Researcher: The target is a ribosylnicotinamide kinase from Bacteroidota, or possibly one domain of it.

Its sequence is: MLKRVVIIGPESTGKSTLSADLAAYFGEPWVPEYAREYLNQRNGSYDYDDLLKIAEGQVISEDTLAASARNFLFCDTDLHVIKVWSEHKYGKVDPWITQQLKSRHYDAYILTGVDMPWEADPLREHPDPSMRAYFYGVYQQLLEDRGLPLLAVSGSSVARLEAAAAWLERQQSW

The starting minibinder, 73 residues long, is: QTPEEARRSARRALEEVVRIGERYGIDPVIVEVILKNLAQYIDHNGADPERLAPVLERIDARFRGLAERRRSQ

This is the structural model for those sequences.
Amino acid sequence: MLKRVVIIGPESTGKSTLSADLAAYFGEPWVPEYAREYLNQRNGSYDYDDLLKIAEGQVISEDTLAASARNFLFCDTDLHVIKVWSEHKYGKVDPWITQQLKSRHYDAYILTGVDMPWEADPLREHPDPSMRAYFYGVYQQLLEDRGLPLLAVSGSSVARLEAAAAWLERQQSW
Amino acid sequence: QTPEEARRSARRALEEVVRIGERYGIDPVIVEVILKNLAQYIDHNGADPERLAPVLERIDARFRGLAERRRSQ
């Protein structure tokens, strides 16, 4: 039975690296963050309605790549990131996003720590490294409220991969 | 399947995604991401037309649903 594992965390915490590393370790696919591709084509320009389009593209990308997965699908982010983003910037979120978060099934979350060096991302609006600690706390609380398996990872990219891979291999309830 | 046949089959599948995107007026950004996703699928599973057909059918259904949702907004 396919297990969907979401890698989530603030900007510059190595989510994509860990997602790709886990995929390579297990011989499975991974789903890149759709927002990056979307914003690249628009030179970082967007409005409130674009967040819904980003969410739709993320869901389509996930479901398409699920066809190539055998045991795991590693997802670089899920709609929690878009919900938090929308609420922070616009004070509201499209109800479709909230409904998708209620209806979609994900088996485990890996939360990436903020102990990696900060790198500015011209496609993102929060260049201040102190905002990483804020968003980490937001994601941590949301994930704890979900009651699903959650692992927080920290350290080098190698250490994060080793901890995440070992943790996933120990999950007896799969 | 020879390497040449696999290459042709992969090309046809990628071209089909473009055609499906055009059929439903799908945002080119979504089409581009799905093309990358299909290429990843082919790298993992090969370009066997029998295995690709259900993947393309799923993409068609997803794009149709997206287009219908946008018209209702």
């Amino acid at each position: 039975m396919l297990k969907r594992v979401v890698i989530i965390g603030p900007e510059s915490t190595g989510k994509s690296t860990l997602s790709a590393d886990l995929a390579a370790y297990f011989g499975e696919p991974w789903v890149p963050e759709y927002a990056r591709e979307y914003l690249n084509q628009r030179n970082g320009s967007y409005d409130y309605d674009d967040l819904l389009k980003i969410a739709e593209g993320q869901v389509i990308s996930e479901d398409t790549l699920a066809a190539s997965a055998r045991n795991f699908l590693f997802c670089d982010t899920d709609l929690h990131v878009i919900k938090v983003w929308s609420e922070h910037k616009y004070g509201k979120v499209d109800p479709w996003i909230t409904q998708q978060l209620k209806s979609r099934h994900y088996d485990a979350y890996i939360l990436t720590g903020v102990d990696m060096p900060w790198e500015a991302d011209p496609l993102r609006e929060h260049p201040d490294p102190s905002m990483r600690a804020y968003f980490y706390g937001v994601y941590q609380q949301l994930l704890e409220d979900r009651g699903l398996p959650l692992l927080a990872v920290s350290g080098s990219s190698v250490a994060r991969l080793e901890a995440a891979a070992a943790w996933l291999e120990r999950q007896q309830s799969w | 399947q020879t390497p040449e046949e696999a290459r042709r089959s992969a090309r046809r599948a990628l071209e089909e995604v473009v055609r499906i995107g055009e059929r439903y007026g799908i945002d080119p950004v979504i089409v581009e991401v799905i093309l990358k996703n299909l290429a990843q699928y082919i790298d993992h599973n090969g370009a066997d037309p029998e295995r690709l057909a259900p993947v393309l059918e799923r993409i068609d259904a997803r794009f149709r649903g997206l287009a219908e949702r946008r018209r209702s907004q």

What is the site like?

Modeller: It is a mostly helical surface where the target's hydrophobic Leu52, Ile60 and Trp96 lie among its charged Lys53, Glu56 and Asp63. All structures and outcomes here are computed, with nothing measured in a lab. Each variant is compared with the baseline, the best design so far.

Researcher: Take binder Ile34 to Ala, in helix 2. What happens?

Modeller: The starting design has no reliable placement on the target, so the isoleucine's contacts are unknown. Predicted binding is reduced. The variant cannot be placed reliably either, leaving no contacts to explain the result.

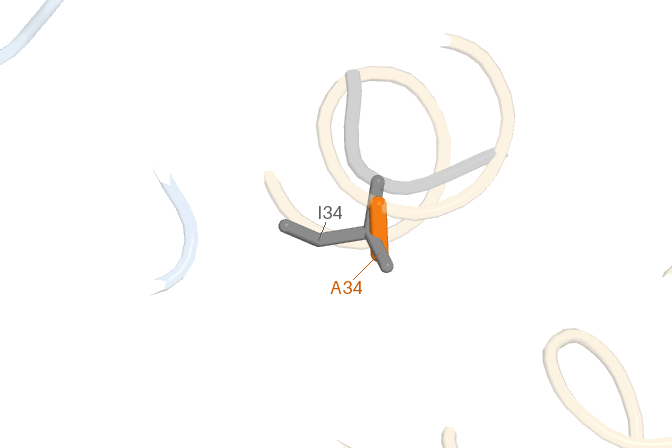
Binder Ile34 to Ala, with the old binder laid onto the new pose, the old side chain gray and the new orange; target residues, blue in close-ups, are too distant to appear here. Here and below, any dashes link polar atoms that lie close in one sampled model; the discussion ignores those that don't recur across predictions.

Researcher: And binder Leu66 to Phe, in helix 3?

Modeller: The leucine's contacts are likewise unknown. Predicted binding is improved, and Phe66 joins the baseline. The binder now has a credible pose, with the ring against target Glu56 and Ile60. A broad aromatic face probably gives it a better footing there.

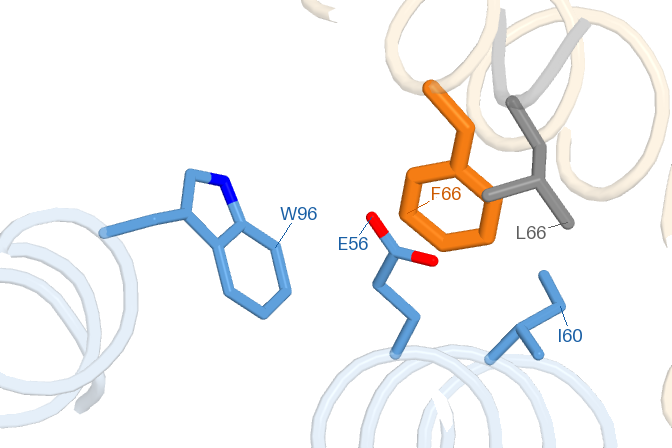
Binder Leu66 to Phe, with target Glu56, Ile60 and Trp96.

Researcher: What about binder Arg69 to Tyr, a turn further along?

Modeller: The arginine rests against target Leu52 and Trp96 and forms a salt bridge with Glu56. The predicted effect is positive, so Tyr69 is kept. It retains both packing partners, adds target Asp94, and hydrogen bonds to Asp94 and the Trp96 backbone. Tyrosine plausibly suits this spot by offering both a ring and a hydroxyl, though contacts along binder helix 2 also shift.

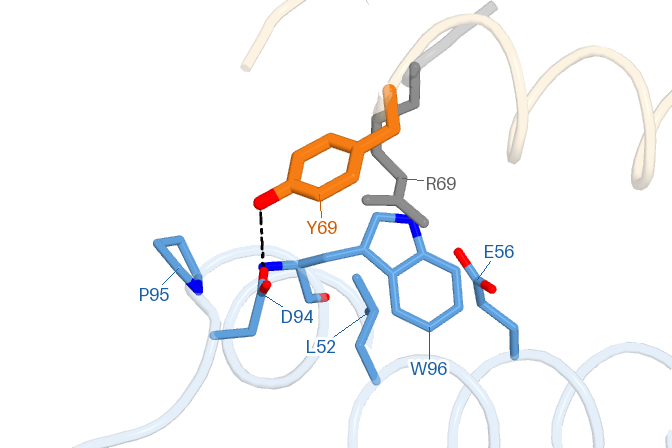
Binder Arg69 to Tyr, with target Leu52, Glu56, Asp94, Pro95 and Trp96.

Researcher: Suppose binder helix 2 takes both Ile30 to Tyr and Asn45 to Asp.

Modeller: Ile30 touches target Lys53 and makes a backbone hydrogen bond to target Tyr34, while Asn45 hydrogen bonds to target Ser68. The pair is predicted to impair binding greatly. Tyr30 lies against target Tyr34 and Gly57, and Asp45 touches target Ser68 and pairs with target Arg70. The salt bridge from binder Asp27 to target Lys53 disappears, as does the contact from binder Phe66 to target Ile60. The bulkier ring may displace the binder, but neither mutation can be blamed alone.

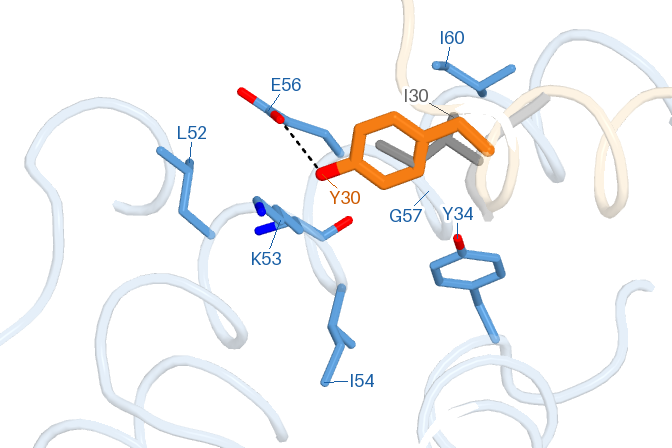
Binder Ile30 to Tyr, with target residues including Tyr34, Lys53 and Gly57.

Researcher: How does the binder fare with Val33 to Ile, in helix 2, plus Tyr69 to Lys?

Modeller: Val33 contacts target Tyr34, and Tyr69 engages target Leu52, Asp94 and Trp96. Predicted binding is sharply reduced, and the pose becomes uncertain. Losing the tyrosine's packing and hydrogen bonds is a plausible cause, although the larger Ile33 could contribute.

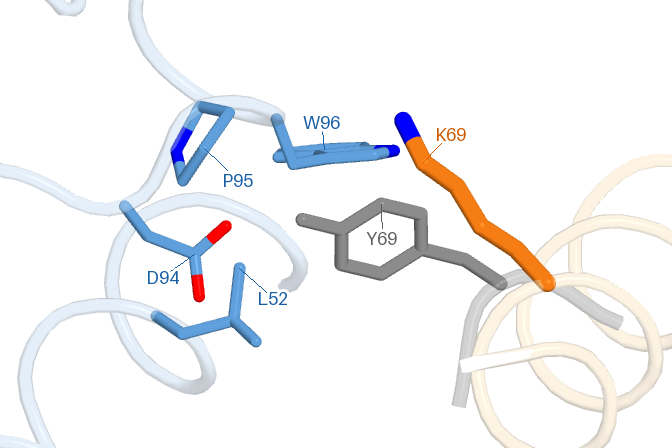
Binder Tyr69 to Lys, laid onto the earlier design's pose, with target Leu52, Asp94, Pro95 and Trp96.

Researcher: And Val29 to Lys with Asn37 to Ala, both in binder helix 2?

Modeller: Val29 sits against target Tyr38, with a backbone hydrogen bond to target Tyr34. Asn37 hydrogen bonds to target Ser61 and also touches Thor64 and Leu65. The predicted effect is negative. Both hydrogen bonds go, although Ala37 still meets Thor64 and Leu65. Lys29 contacts target Tyr38 and Gln41 but comes close to Arg42. Repulsion between those positive charges may matter, but this variant does not separate the mutations.

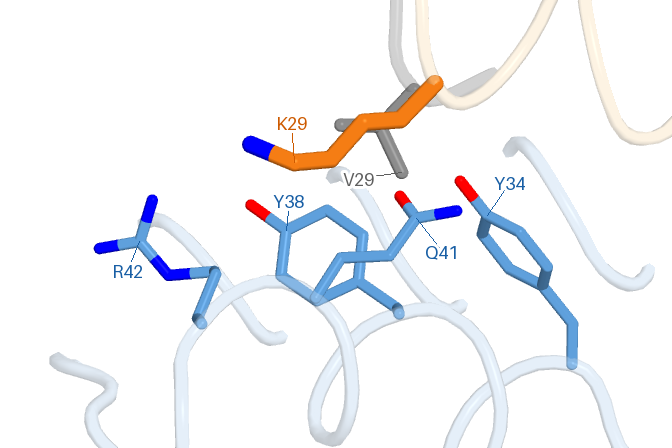
Binder Val29 to Lys, with target Tyr34, Tyr38, Gln41 and Arg42.

Researcher: What does binder Phe66 to Val do?

Modeller: In the current baseline, the ring contacts target Glu56, Ile60 and Trp96. The mutation is predicted to impair binding. Valine reaches only Glu56, and binder helix 2 adjusts its contacts. The side chain seems too short to cover the hydrophobic part of this patch.

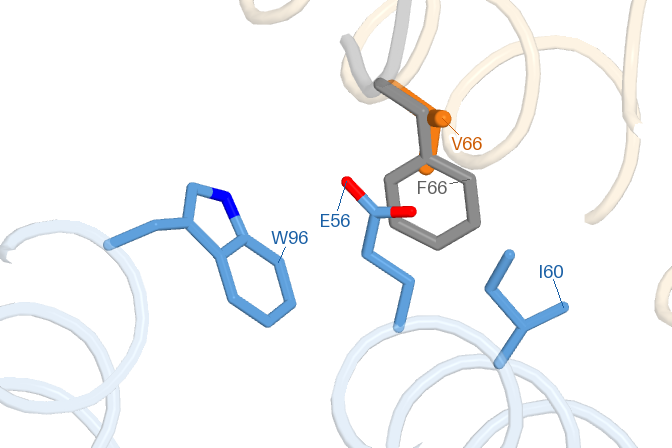
Binder Phe66 to Val, with target Glu56, Ile60 and Trp96.

Researcher: What if binder Ile30 to Arg comes with Phe66 to Lys?

Modeller: Ile30 lies against target Lys53, and Phe66 spans the patch just described. Predicted binding is greatly reduced, with no dependable pose to inspect. Arginine might repel Lys53, and lysine might cover the hydrophobic surface poorly, but their separate effects are unknown.

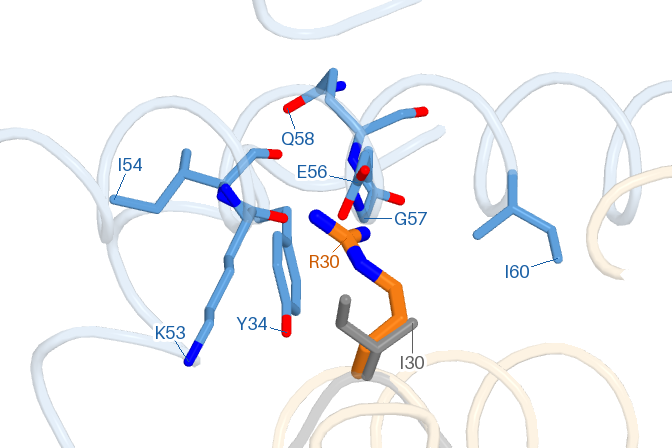
Binder Ile30 to Arg, laid onto the earlier design's pose, with target residues including Tyr34, Lys53 and Glu56.

Researcher: Consider binder Ile59 to Thr, in helix 3.

Modeller: Ile59 packs against target Ile60. The predicted effect is strongly negative. Threonine only grazes target Ile60 and Thr64, and binder Val29 and Asn45 lose their hydrogen bonds to the target. A smaller, more polar side chain probably weakens the hydrophobic cluster around Ile60.

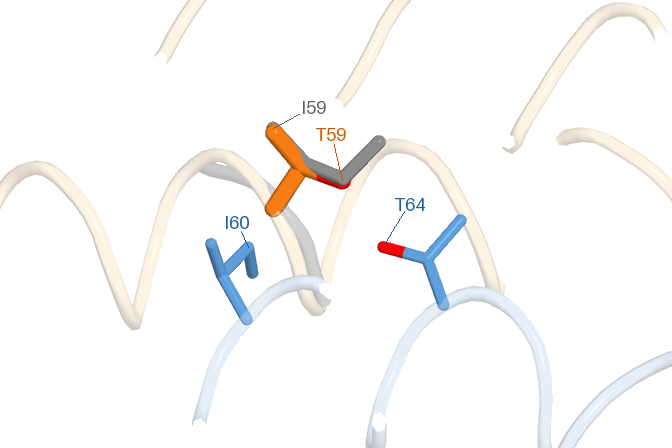
Binder Ile59 to Thr, with target Ile60 and Thr64.

Researcher: And its neighbour in the binder, Arg58 to Ile?

Modeller: The arginine makes only glancing contact with target Asp63 and Ala67. This mutation is predicted to improve binding, and Ile58 enters the baseline alongside Phe66 and Tyr69. It settles against Asp63. A compact side chain may fit more readily than a long, flexible one, though so small a contact change explains little.

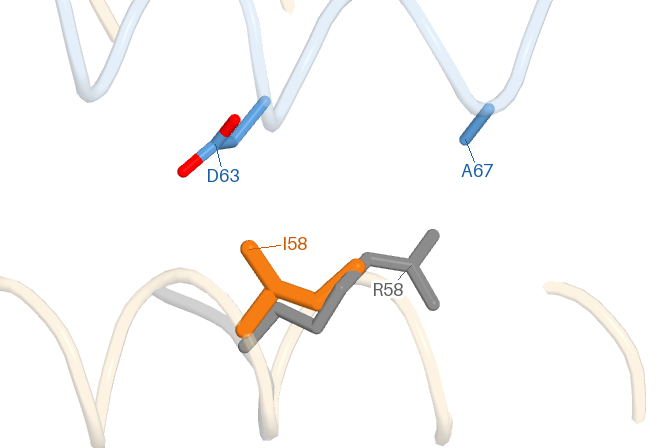
Binder Arg58 to Ile, with target Asp63 and Ala67.

Researcher: What about Asp27 to Asn, in the binder loop before helix 2?

Modeller: Asp27 forms a salt bridge with target Lys53. Predicted binding is reduced. Asparagine merely brushes target Tyr38 and Lys53. Since the two side chains are similar in size, the missing negative charge is the likely cause.

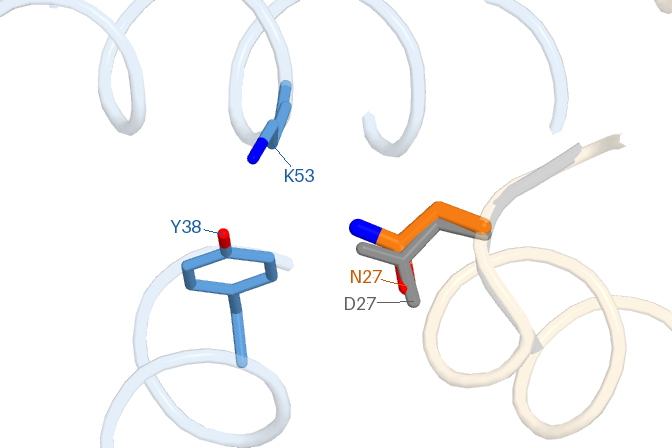
Binder Asp27 to Asn, with target Tyr38 and Lys53.

Researcher: How does binder Phe66 to Tyr compare with the baseline?

Modeller: Phe66 sits on target Glu56, Ile60 and Trp96. Adding the hydroxyl is predicted to impair binding severely. The ring now meets target Leu52, Lys53 and Glu56, while binder Arg70 switches its salt bridge from target Glu56 to Asp49. Burying a hydroxyl without a partner is costly, which may drive the ring away from Ile60 and Trp96.

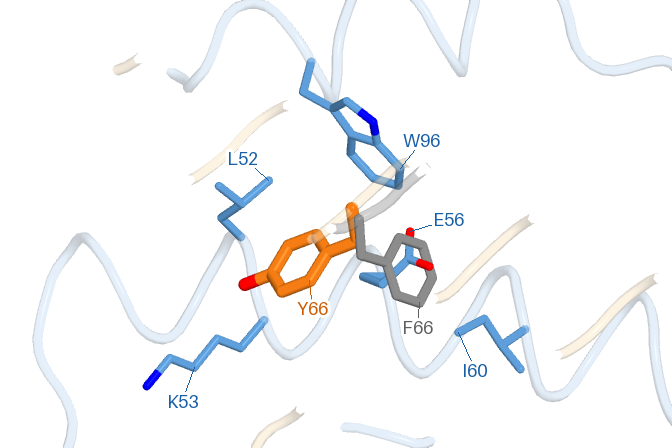
Binder Phe66 to Tyr, with target Leu52, Lys53, Glu56, Ile60 and Trp96.

Researcher: What follows from binder Arg70 to Glu, near the end of helix 3?

Modeller: Arg70 pairs with target Glu56. Predicted binding is essentially unchanged, and the baseline keeps arginine. Glu70 sits near the like-charged Glu56 but forms a salt bridge with target Lys53, which binder Asp27 gives up. Binder Ile58 also loses its contact. With both charges on offer, the target may accommodate either sign here.

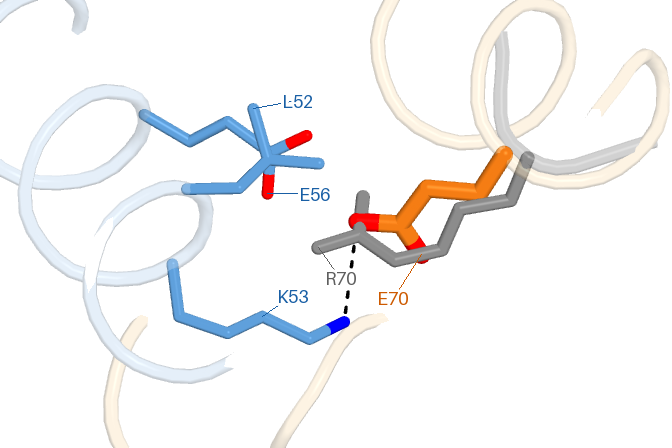
Binder Arg70 to Glu, with target Leu52, Lys53 and Glu56.

Researcher: And binder Ile58 to Thr?

Modeller: Ile58 leans on target Asp63. The predicted effect is about neutral, so isoleucine stays. Threonine makes the same contact. Both are compact and branched at the beta carbon, suggesting that shape counts for more than hydrophobicity at this position.

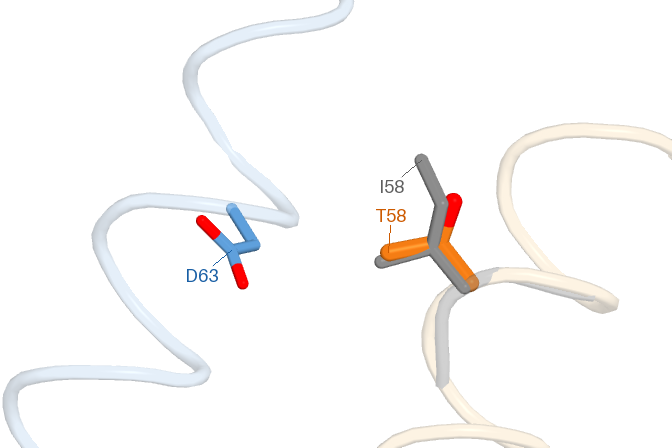
Binder Ile58 to Thr, with target Asp63.

Researcher: What happens with binder Ile34 to Tyr?

Modeller: In this baseline, Ile34 touches target Ile60. Predicted binding is much reduced, and the binder can no longer be placed with confidence. The ring may be too large for the space. Given that alanine also fares worse in the starting design, a medium-sized hydrophobic residue seems to fit best.

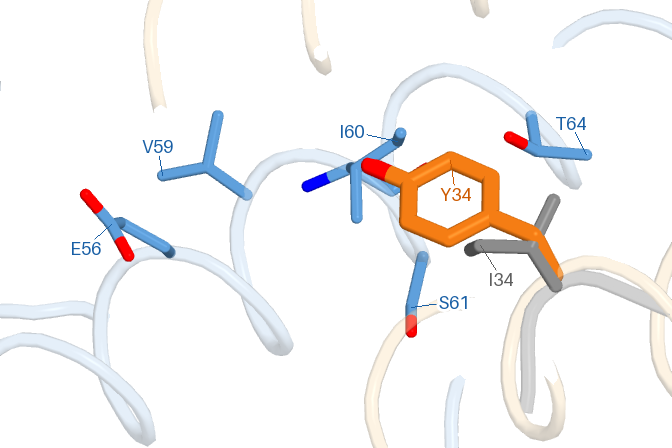
Binder Ile34 to Tyr, laid onto the earlier design's pose, with target Glu56, Val59, Ile60, Ser61 and Thr64.

Researcher: And binder Phe66 to Leu, in the present baseline?

Modeller: The phenylalanine's partners are still target Glu56, Ile60 and Trp96. The predicted effect is large and negative. Leucine touches the same residues, so the contacts alone do not explain it. A flat ring may pack more fully against them than a branched side chain can.

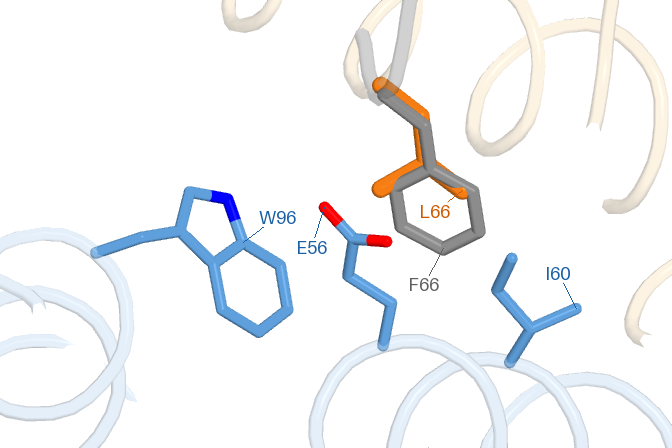
Binder Phe66 to Leu, with target Glu56, Ile60 and Trp96.

Researcher: Suppose binder helix 3 carries Arg62 to Lys together with Phe66 to Leu.

Modeller: Arg62 lies across target Val59 and Ile60 and forms a salt bridge with Asp63, close to the like-charged target Arg104. Phe66 covers its usual patch. Together the mutations are predicted to impair binding heavily. Lys62 keeps the salt bridge and Ile60 contact but loses Val59, while Leu66 retains the ring's partners. Leu66 alone causes a large predicted drop, so it could account for this one, and the lysine's effect is unclear.

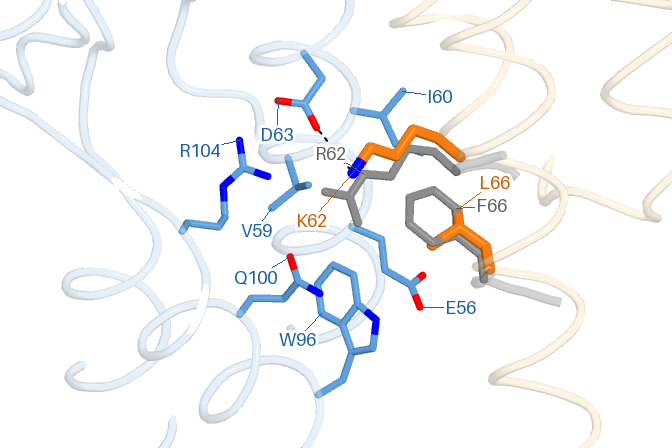
Binder Arg62 to Lys and Phe66 to Leu, with target residues including Val59, Ile60, Asp63, Trp96 and Arg104.

Researcher: What about Asn37 to Ala with Asn45 to Ala, in binder helix 2?

Modeller: Asn37 hydrogen bonds to target Ser61 and touches Thor64 and Leu65, while Asn45 now scarcely reaches target Ser68. Predicted binding is greatly improved, and both mutations are kept. Ala37 fits against target Ser61 and Thr64, and Ala45 against Ser68. Binder His44 also gains contacts with target Glu28, Pro29 and Ser68. Small, helix-favouring side chains may let the helix sit closer. Neither earns the credit alone, and Ala37 also appears in the unfavourable variant with Lys29.

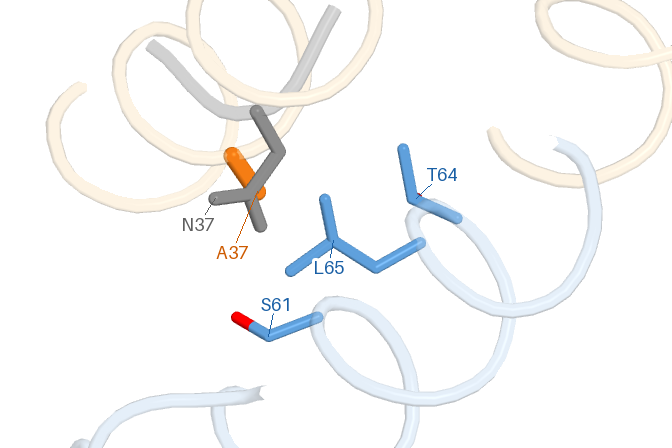
Binder Asn37 to Ala, with target Ser61, Thr64 and Leu65.

Researcher: Which design comes out best overall?

Modeller: The one carrying Asn37 to Ala, Asn45 to Ala, Arg58 to Ile, Leu66 to Phe and Arg69 to Tyr. Its predicted binding is greatly improved over the start, and its interface is modelled with confidence.

Its sequence is: QTPEEARRSARRALEEVVRIGERYGIDPVIVEVILKALAQYIDHAGADPERLAPVLEIIDARFRGFAEYRRSQ

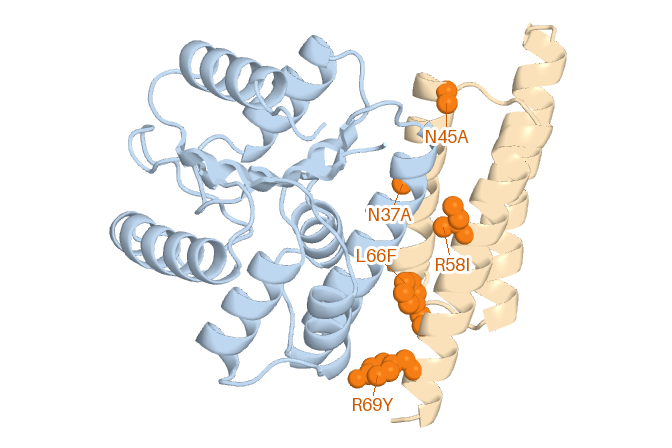
The whole final complex, with the target pale blue, the binder pale orange and side chains that differ from the start as orange spheres.

Researcher: So what does this target want from a binder?

Modeller: The predictions favour a hydrophobic cluster around target Ile60, supplied by binder Ile34, Ile59, Phe63 and Phe66, with binder Arg62 alongside, pairing with target Asp63. Position 66 does best with phenylalanine, which also reaches target Trp96. At binder position 69, tyrosine combines packing with hydrogen bonds to target Asp94 and the Trp96 backbone.

They also favour a negative charge at binder position 27, facing target Lys53, and alanines together at binder positions 37 and 45. There is more freedom at position 58, where isoleucine and threonine fare alike, and at 70, which accepts arginine or glutamate.

In the binder, the predictions argue against alanine or tyrosine at 34, threonine at 59, and valine, leucine or tyrosine at 66. Positive charges at 29, 30, 66 and 69, and tyrosine at 30, also look unfavourable, though that evidence comes mostly from paired mutations.